Antibody Fv variants against a Cystobacterineae carrier domain-containing protein

The target is a carrier domain-containing protein from Cystobacterineae, possibly a single domain of it. Its site is a mostly helical surface with an adjoining loop.

Target sequence: MPDAQELESYIRRKFAENVGLTESELFAEDLTLAALITRSERMTNSVDLMEAFARTSNGLRKDFGLRVRLPALSLDTPVSKVLAVFMGEVTNPERKSA

Starting Fv sequence: VH: QVQLQESGPGLVKPSETLSLTCTVSGFSVSSYSTHWVRQAPGKGLEWLGVIYDDESTIYNTPFTSRLTISVDTSKNQFSLKLSSVTAADTAVYYCARAVKRVFDHWGQGTLVTVSS VL: EIVLTQSPDFQSVTPKEKVTITCRASQSVSNFLHWYQQKPDQSPKLLIKHASTLESGIPSRFSGSGSGTDFTLTINSLEAEDAATYYCQQTNDFPLTFGQGTKLEIK

Predicted starting complex, target first:
């Protein structure tokens, strides 16, 4: 099981990949979810964003056996808070899958 | 050419699990998303959920605890399982292929009746 | 959840006349609004995508317009084969939702 820093690096990389931006574009400016939709050529609306969340969660399940349950997040949410929500979920032992 | 066809038992008892298969042909499952939609008799269309090419899923909120959508790419088959069914789950069930969330091909639909 | 309200619920129309069906969204869906036709005992069929783009193979008498919250499907010269139920669908936000449907009959 990777430590918290390894999980954070994984989530940063996978989320950036799934939204079609570099980690720098996404996290250095701490884009809101609304802003990342506008910035990314792969994104058109919040449906694309929810797909990216689902793909990131699925990666955590496939690679580490971690099941993530995300709350509803407003489009005003900065990606630093999104990362914090993912980290809260992956460090919670209740999320281990069968 | 592009075909989707639902199949499964037409009758399911209350509290049991509804299990359906969508067999697809004429396209690669790895290139599209597949959605499940249902329609109660005489009623409108209700979106149930989606599965993507990497097997990621998103479910409509009322179904998150009861619905499982999966895929077997070696058989070009998608599956739907809906647990703990009631009469309210009686409907025609469709699978549909999506391109950018637009459902350009639908299966023929299969009626599932939930009855004691 | 975005609610789509269609108007009218039902309409009986004379062949060759113009038919207008409206769809109102409870919040903006931009142009992520699509129209489907469902004939009796058949699955839905895509007519219009992204508010106004006609799907390949659909007769040109069908057209769509609108953006944001107010959308219209128009059939300019109704044919007997157009008797069906029409649904709008939004794909701007999950859950994906459909309007309640507009049933069209031929007089």

The binder's heavy and light chains are marked HC and LC, and numbering is sequential along each chain. All structures and binding outcomes here come from computation, not measurement.

In the starting design, HC CDR2 lies against the helical stretch from target Met50 to Lys62, and HC CDR3 reaches target Val47, Asp48 and Glu51. The LC covers target Thr44 and Asn45 in the loop, along with Ser46, Val47 and Met50.

Once HC Asp53Glu + HC Ser56Asn is introduced in the first round, the Fv becomes a far weaker binder in the prediction. HC Asp53 forms a salt bridge with target Arg55, while HC Ser56 rests against target Ala54 and Arg55 and hydrogen bonds to the Ala54 backbone. Both replacements are larger and may crowd the helix, but the variant has no reliable placement to confirm this.

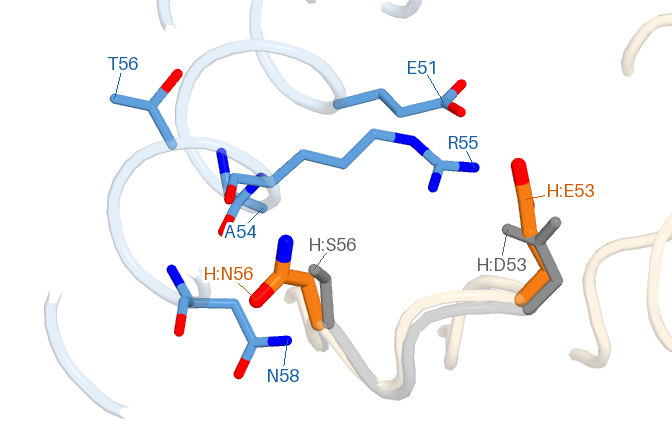
HC Asp53Glu + HC Ser56Asn laid onto the earlier pose near target Ala54, Arg55 and Asn58, with old side chains gray, new ones orange and target residues blue. These views use one predicted model apiece and draw its polar contacts as dashes; a bond that most other predictions lack is treated as absent in the text.

Introduce HC Ile58Trp and what you get is a steep decline in predicted binding. The isoleucine sits against target Met50 and Ala54, a small nonpolar patch. Tryptophan is also hydrophobic, yet leaves the Fv without a well-defined position, which suggests that its ring is too bulky here.

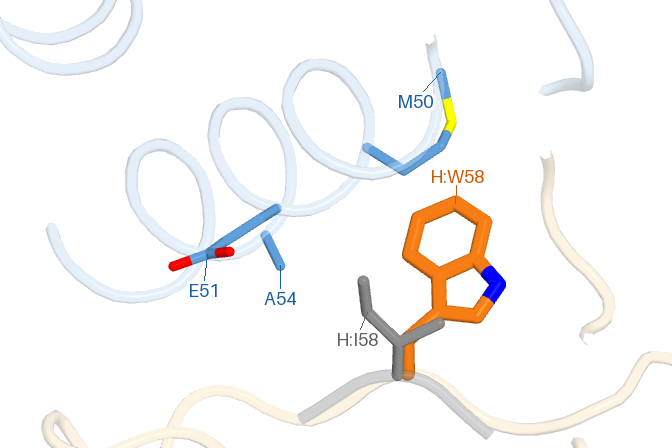
HC Ile58Trp beside target Met50, Glu51 and Ala54.

HC Asp54Glu + LC Asn92Ser against the best design so far, still the starting Fv, gives a large predicted advantage to the starting Fv. HC Asp54 lies against target Arg55 in a salt bridge, and its backbone hydrogen bonds to target Asn58 and Lys62. The LC Asn92 backbone bonds to target Ser46. The variant's contacts are uncertain. Since glutamate keeps the charge, reach may matter, though the LC substitution could also be responsible.

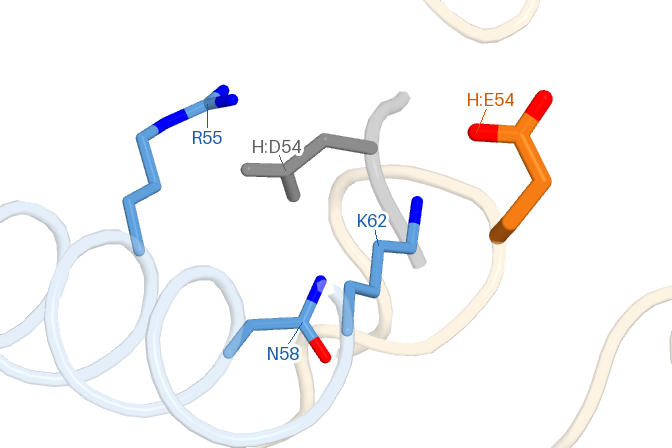
HC Asp54Glu laid onto the earlier pose, with target Arg55, Asn58 and Lys62.

With HC Asp53Ser, predicted affinity is greatly diminished. Serine is neutral and cannot replace the salt bridge to target Arg55, and no dependable complex emerges. As the only substitution in this round, it points to that charge pair as an anchor.

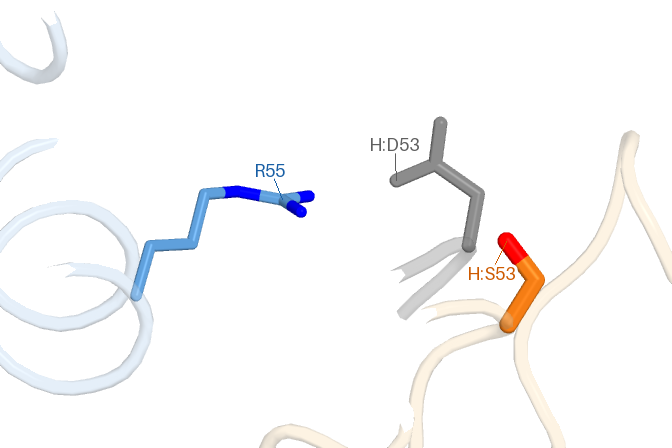
HC Asp53Ser beside target Arg55.

Under HC Asp54Gly + LC Phe32Leu, the interface is expected to become much weaker. Glycine removes a carboxylate from beside target Arg55 and may loosen the CDR, while leucine replaces the ring lying on target Thr44 and Asn45. The Fv cannot be placed with confidence, and either loss could account for that.

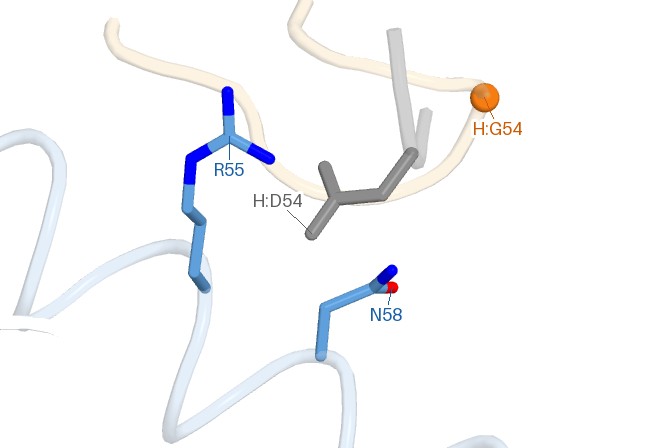
HC Asp54Gly laid onto the earlier pose, with target Arg55 and Asn58.

Evaluated alone, HC Asp54Arg is predicted to bind far more weakly than the best design so far. It puts a positive charge where an acid pairs with target Arg55. Repulsion and extra length are plausible reasons why no clear binding mode appears.

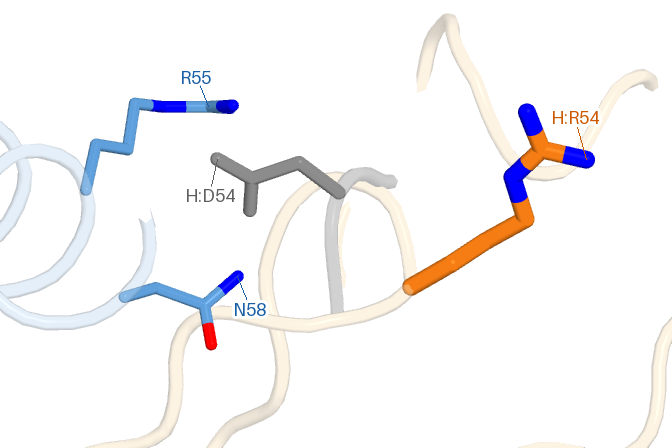
HC Asp54Arg laid onto the earlier pose, near target Arg55 and Asn58.

Once LC Thr91Arg is introduced, the Fv is modelled as a much weaker binder. LC Thr91 hydrogen bonds to target Asn45 through its backbone, which arginine could in principle also do. The variant's position is unresolved, but a long, charged side chain may not fit so near the target loop.

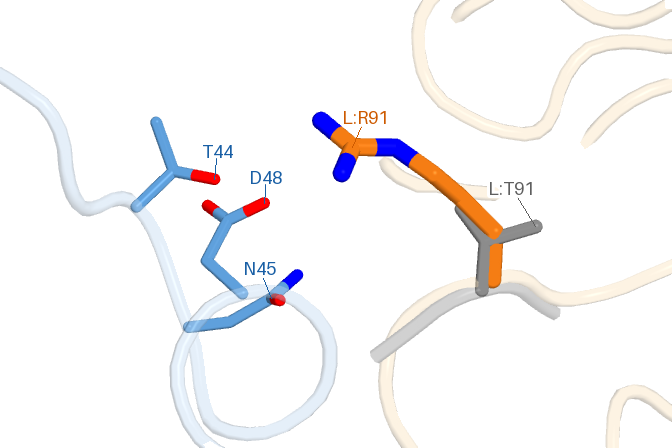
LC Thr91Arg with target Thr44, Asn45 and Asp48.

Introduce HC Ser33Asp and the result is an improvement in predicted binding. Neither residue at this CDR1 position keeps a steady contact with the target, so the contacts do not explain the gain. The substitution is carried forward into the best design so far.

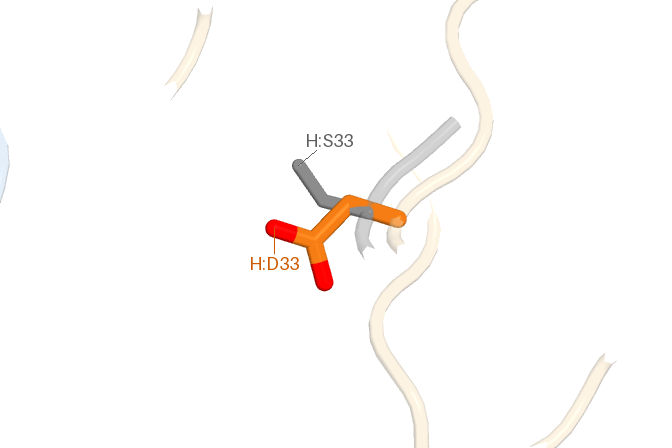
HC Ser33Asp, with no target residue close enough to draw.

HC Glu55Leu versus this new design leaves the predicted advantage with glutamate. HC Glu55 lies against target Lys62, whereas leucine only grazes target Asn58, and HC Tyr52 also loses its contact with target Arg55. An acidic side chain probably suits this basic end of the site better than a nonpolar one.

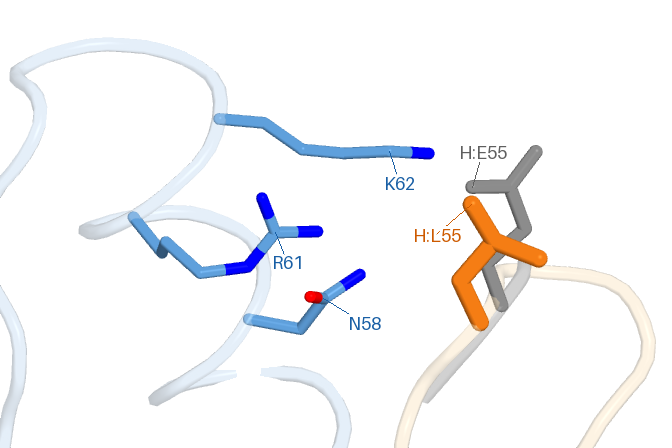
HC Glu55Leu near target Asn58, Arg61 and Lys62.

For HC Ser56Asn on its own, computed affinity is sharply diminished. In the best design so far, the serine fits against target Ala54, Arg55 and Asn58. With asparagine there is no trustworthy pose, which suggests too little room. This substitution may have been enough to cause the first round's loss, leaving the effect of HC Asp53Glu unknown.

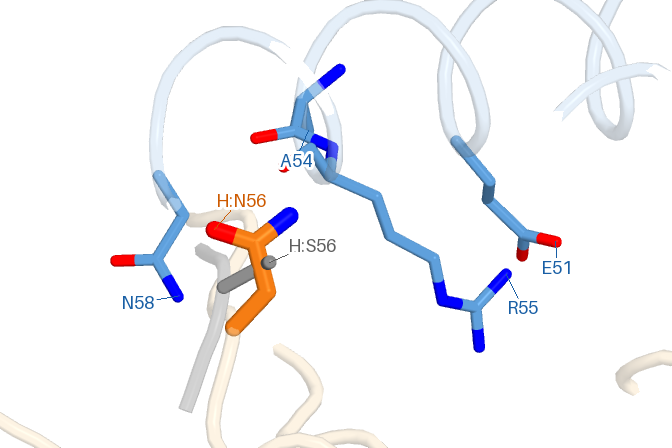
HC Ser56Asn with target Glu51, Ala54, Arg55 and Asn58.

Under HC Arg101Ser + LC Asn92Tyr, the modelled interface becomes weaker. HC Arg101 leans on target Val47 and forms salt bridges with target Asp48 and Glu51. The variant binds in a different pose, where the serine merely brushes target Thr38. LC Tyr92 lies against target Arg39 and hydrogen bonds to it, replacing the backbone bond to target Ser46. These new contacts apparently fail to make up for the old ones.

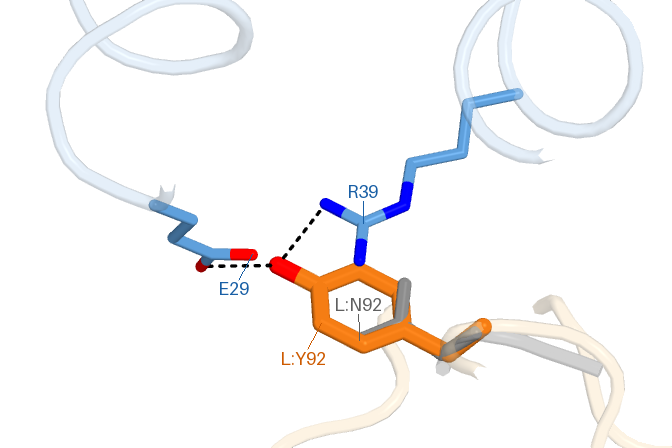
LC Asn92Tyr near target Glu29 and Arg39, with the old binder laid onto the new pose.

Evaluated next, HC Asp54Ser is expected to bind far more weakly than the best design so far. The acid that pairs with target Arg55 is gone, and the complex is poorly defined. Serine is small and neutral, so losing the salt bridge seems costly even without added bulk or repulsion.

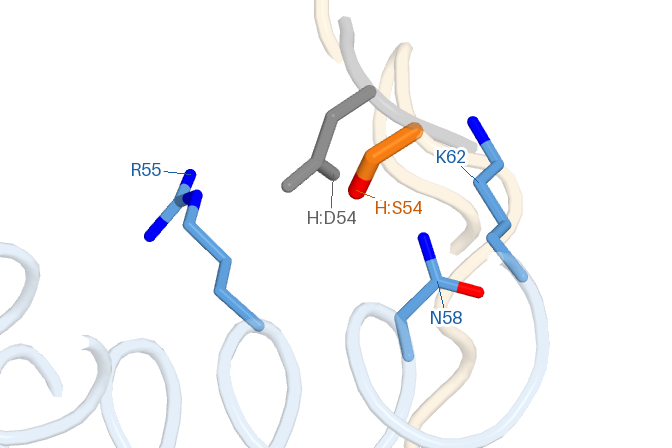
HC Asp54Ser with target Arg55, Asn58 and Lys62.

Once HC Asp54Asn + HC Glu55Met is introduced, predicted binding becomes far weaker. The pair neutralizes the acids next to target Arg55 and Lys62 while roughly preserving their size, and yields no convincing placement. This fits a need for negative charge, although the two effects cannot be separated.

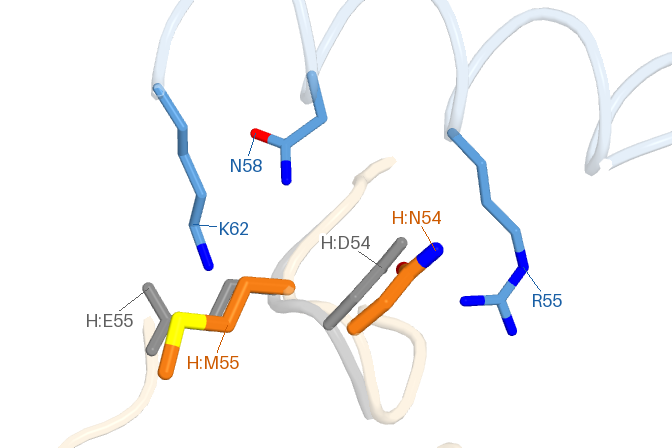
HC Asp54Asn + HC Glu55Met laid onto the earlier pose, with target Arg55, Asn58 and Lys62.

Introduce HC Ser56Ala + HC Arg101Phe and what you get is better predicted binding. Alanine keeps serine's contacts with target Ala54, Arg55 and Asn58. Phenylalanine gives up the salt bridges to target Asp48 and Glu51 but stays on target Val47, and LC Phe32 picks up contact with target Thr44. Nonpolar side chains may suit target Ala54 and Val47, but neither substitution can be credited alone. Both are carried forward.

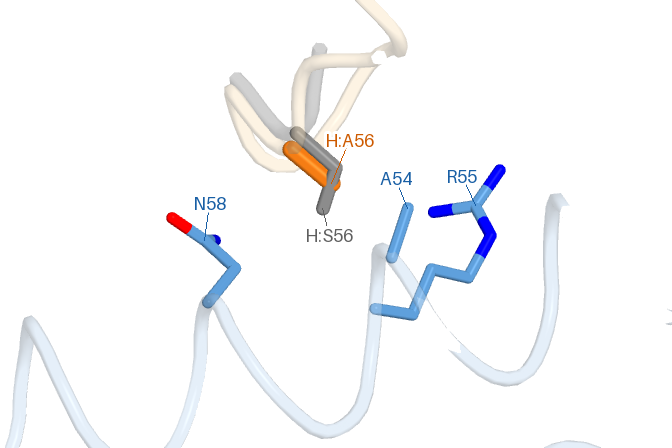
HC Ser56Ala against target Ala54, Arg55 and Asn58.

LC Asp93Thr + LC Phe94Leu against the best design so far gives the predicted advantage to the variant. Threonine loses aspartate's hydrogen bond to target Ser46 and only skims target Ser46 and Val47. Leucine meets both target Val47 and Met50, where the preceding design's phenylalanine meets only Met50. A better hydrophobic fit may outweigh the lost bond, though the two are tested only together. Both are kept.

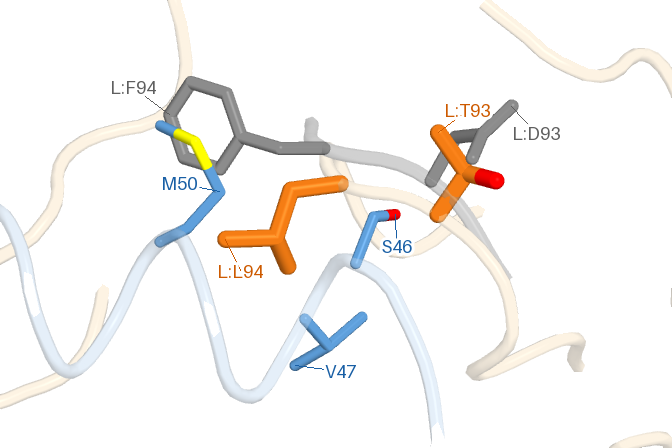
LC Asp93Thr + LC Phe94Leu with target Ser46, Val47 and Met50.

With HC Tyr52Asn + LC Leu94Met, predicted affinity is greatly diminished. HC Tyr52 spans target Glu51 and Arg55, whereas asparagine hardly reaches target Ala54. Methionine keeps target Met50 and adds a backbone hydrogen bond to target Ser46, but loses target Val47. The pose shifts, and HC Asp54 no longer rests against target Arg55. Losing the aromatic ring is a plausible cause, but this round does not isolate it.

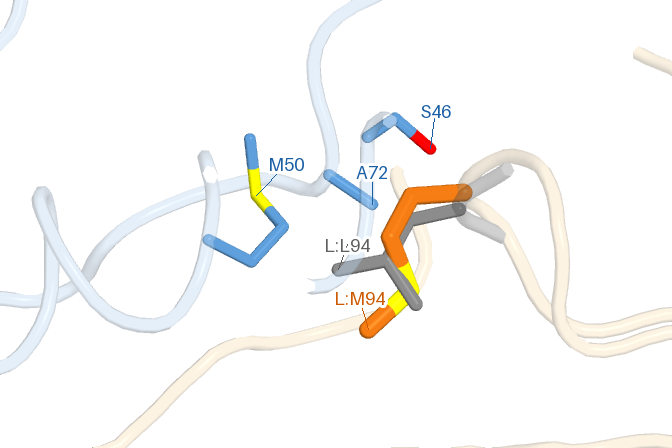
LC Leu94Met near target Ser46, Met50 and Ala72, with the old binder laid onto the new pose.

Under HC Phe101Tyr, the interface is predicted to become stronger. The ring stays on target Val47, and the added hydroxyl hydrogen bonds to target Glu51. That bond is the likely source of the gain, since it restores a polar link to this acid while preserving the aromatic contact. The substitution is kept.

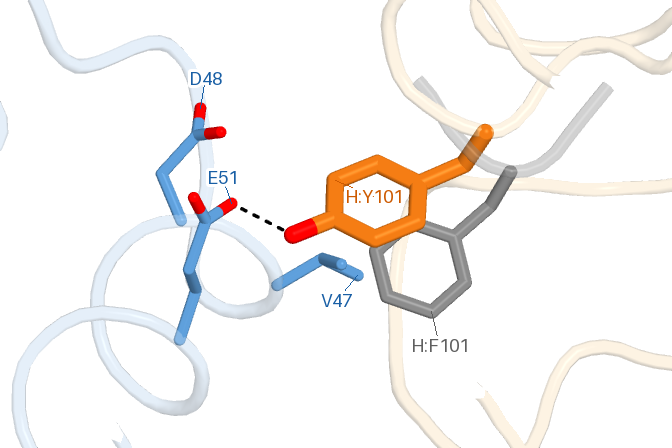
HC Phe101Tyr with target Val47, Asp48 and Glu51.

The best design overall carries HC Ser33Asp + HC Ser56Ala + HC Arg101Tyr + LC Asp93Thr + LC Phe94Leu. It is predicted to bind far better than the starting Fv, and its interface is modelled with confidence.

Final Fv sequence: VH: QVQLQESGPGLVKPSETLSLTCTVSGFSVSSYDTHWVRQAPGKGLEWLGVIYDDEATIYNTPFTSRLTISVDTSKNQFSLKLSSVTAADTAVYYCARAVKYVFDHWGQGTLVTVSS VL: EIVLTQSPDFQSVTPKEKVTITCRASQSVSNFLHWYQQKPDQSPKLLIKHASTLESGIPSRFSGSGSGTDFTLTINSLEAEDAATYYCQQTNTLPLTFGQGTKLEIK

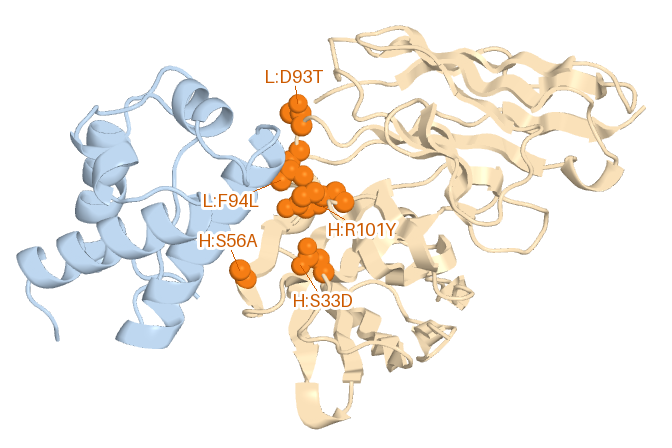
The whole final complex, with the target pale blue, the binder pale orange and side chains that differ from the start as orange spheres.

The predictions favor a binder that surrounds target Arg55, with aspartates at HC 53 and 54 for salt bridges and HC Tyr52 alongside. They prefer glutamate to leucine at HC 55, a side chain as small as alanine or serine at HC 56, and moderately sized aliphatic residues, HC Ile58 and LC Leu94, over target Val47, Met50 and Ala54. At HC 101 they favor tyrosine, which serves both target Val47 and Glu51. Aspartate is preferred to serine at HC 33 for no evident reason, even though it ends up near the like charge of target Glu51.

At the loop end of the site, the favored design holds LC Phe32 against target Thr44 and Asn45, with backbone hydrogen bonds from LC Thr91 and Asn92 to target Asn45 and Ser46. HC Lys100, never varied, pairs with target Asp48 and bonds to the backbone of target Arg42. The predictions argue against neutralizing or reversing the HC CDR2 acids and against adding bulk at HC 56, HC 58 or LC 91.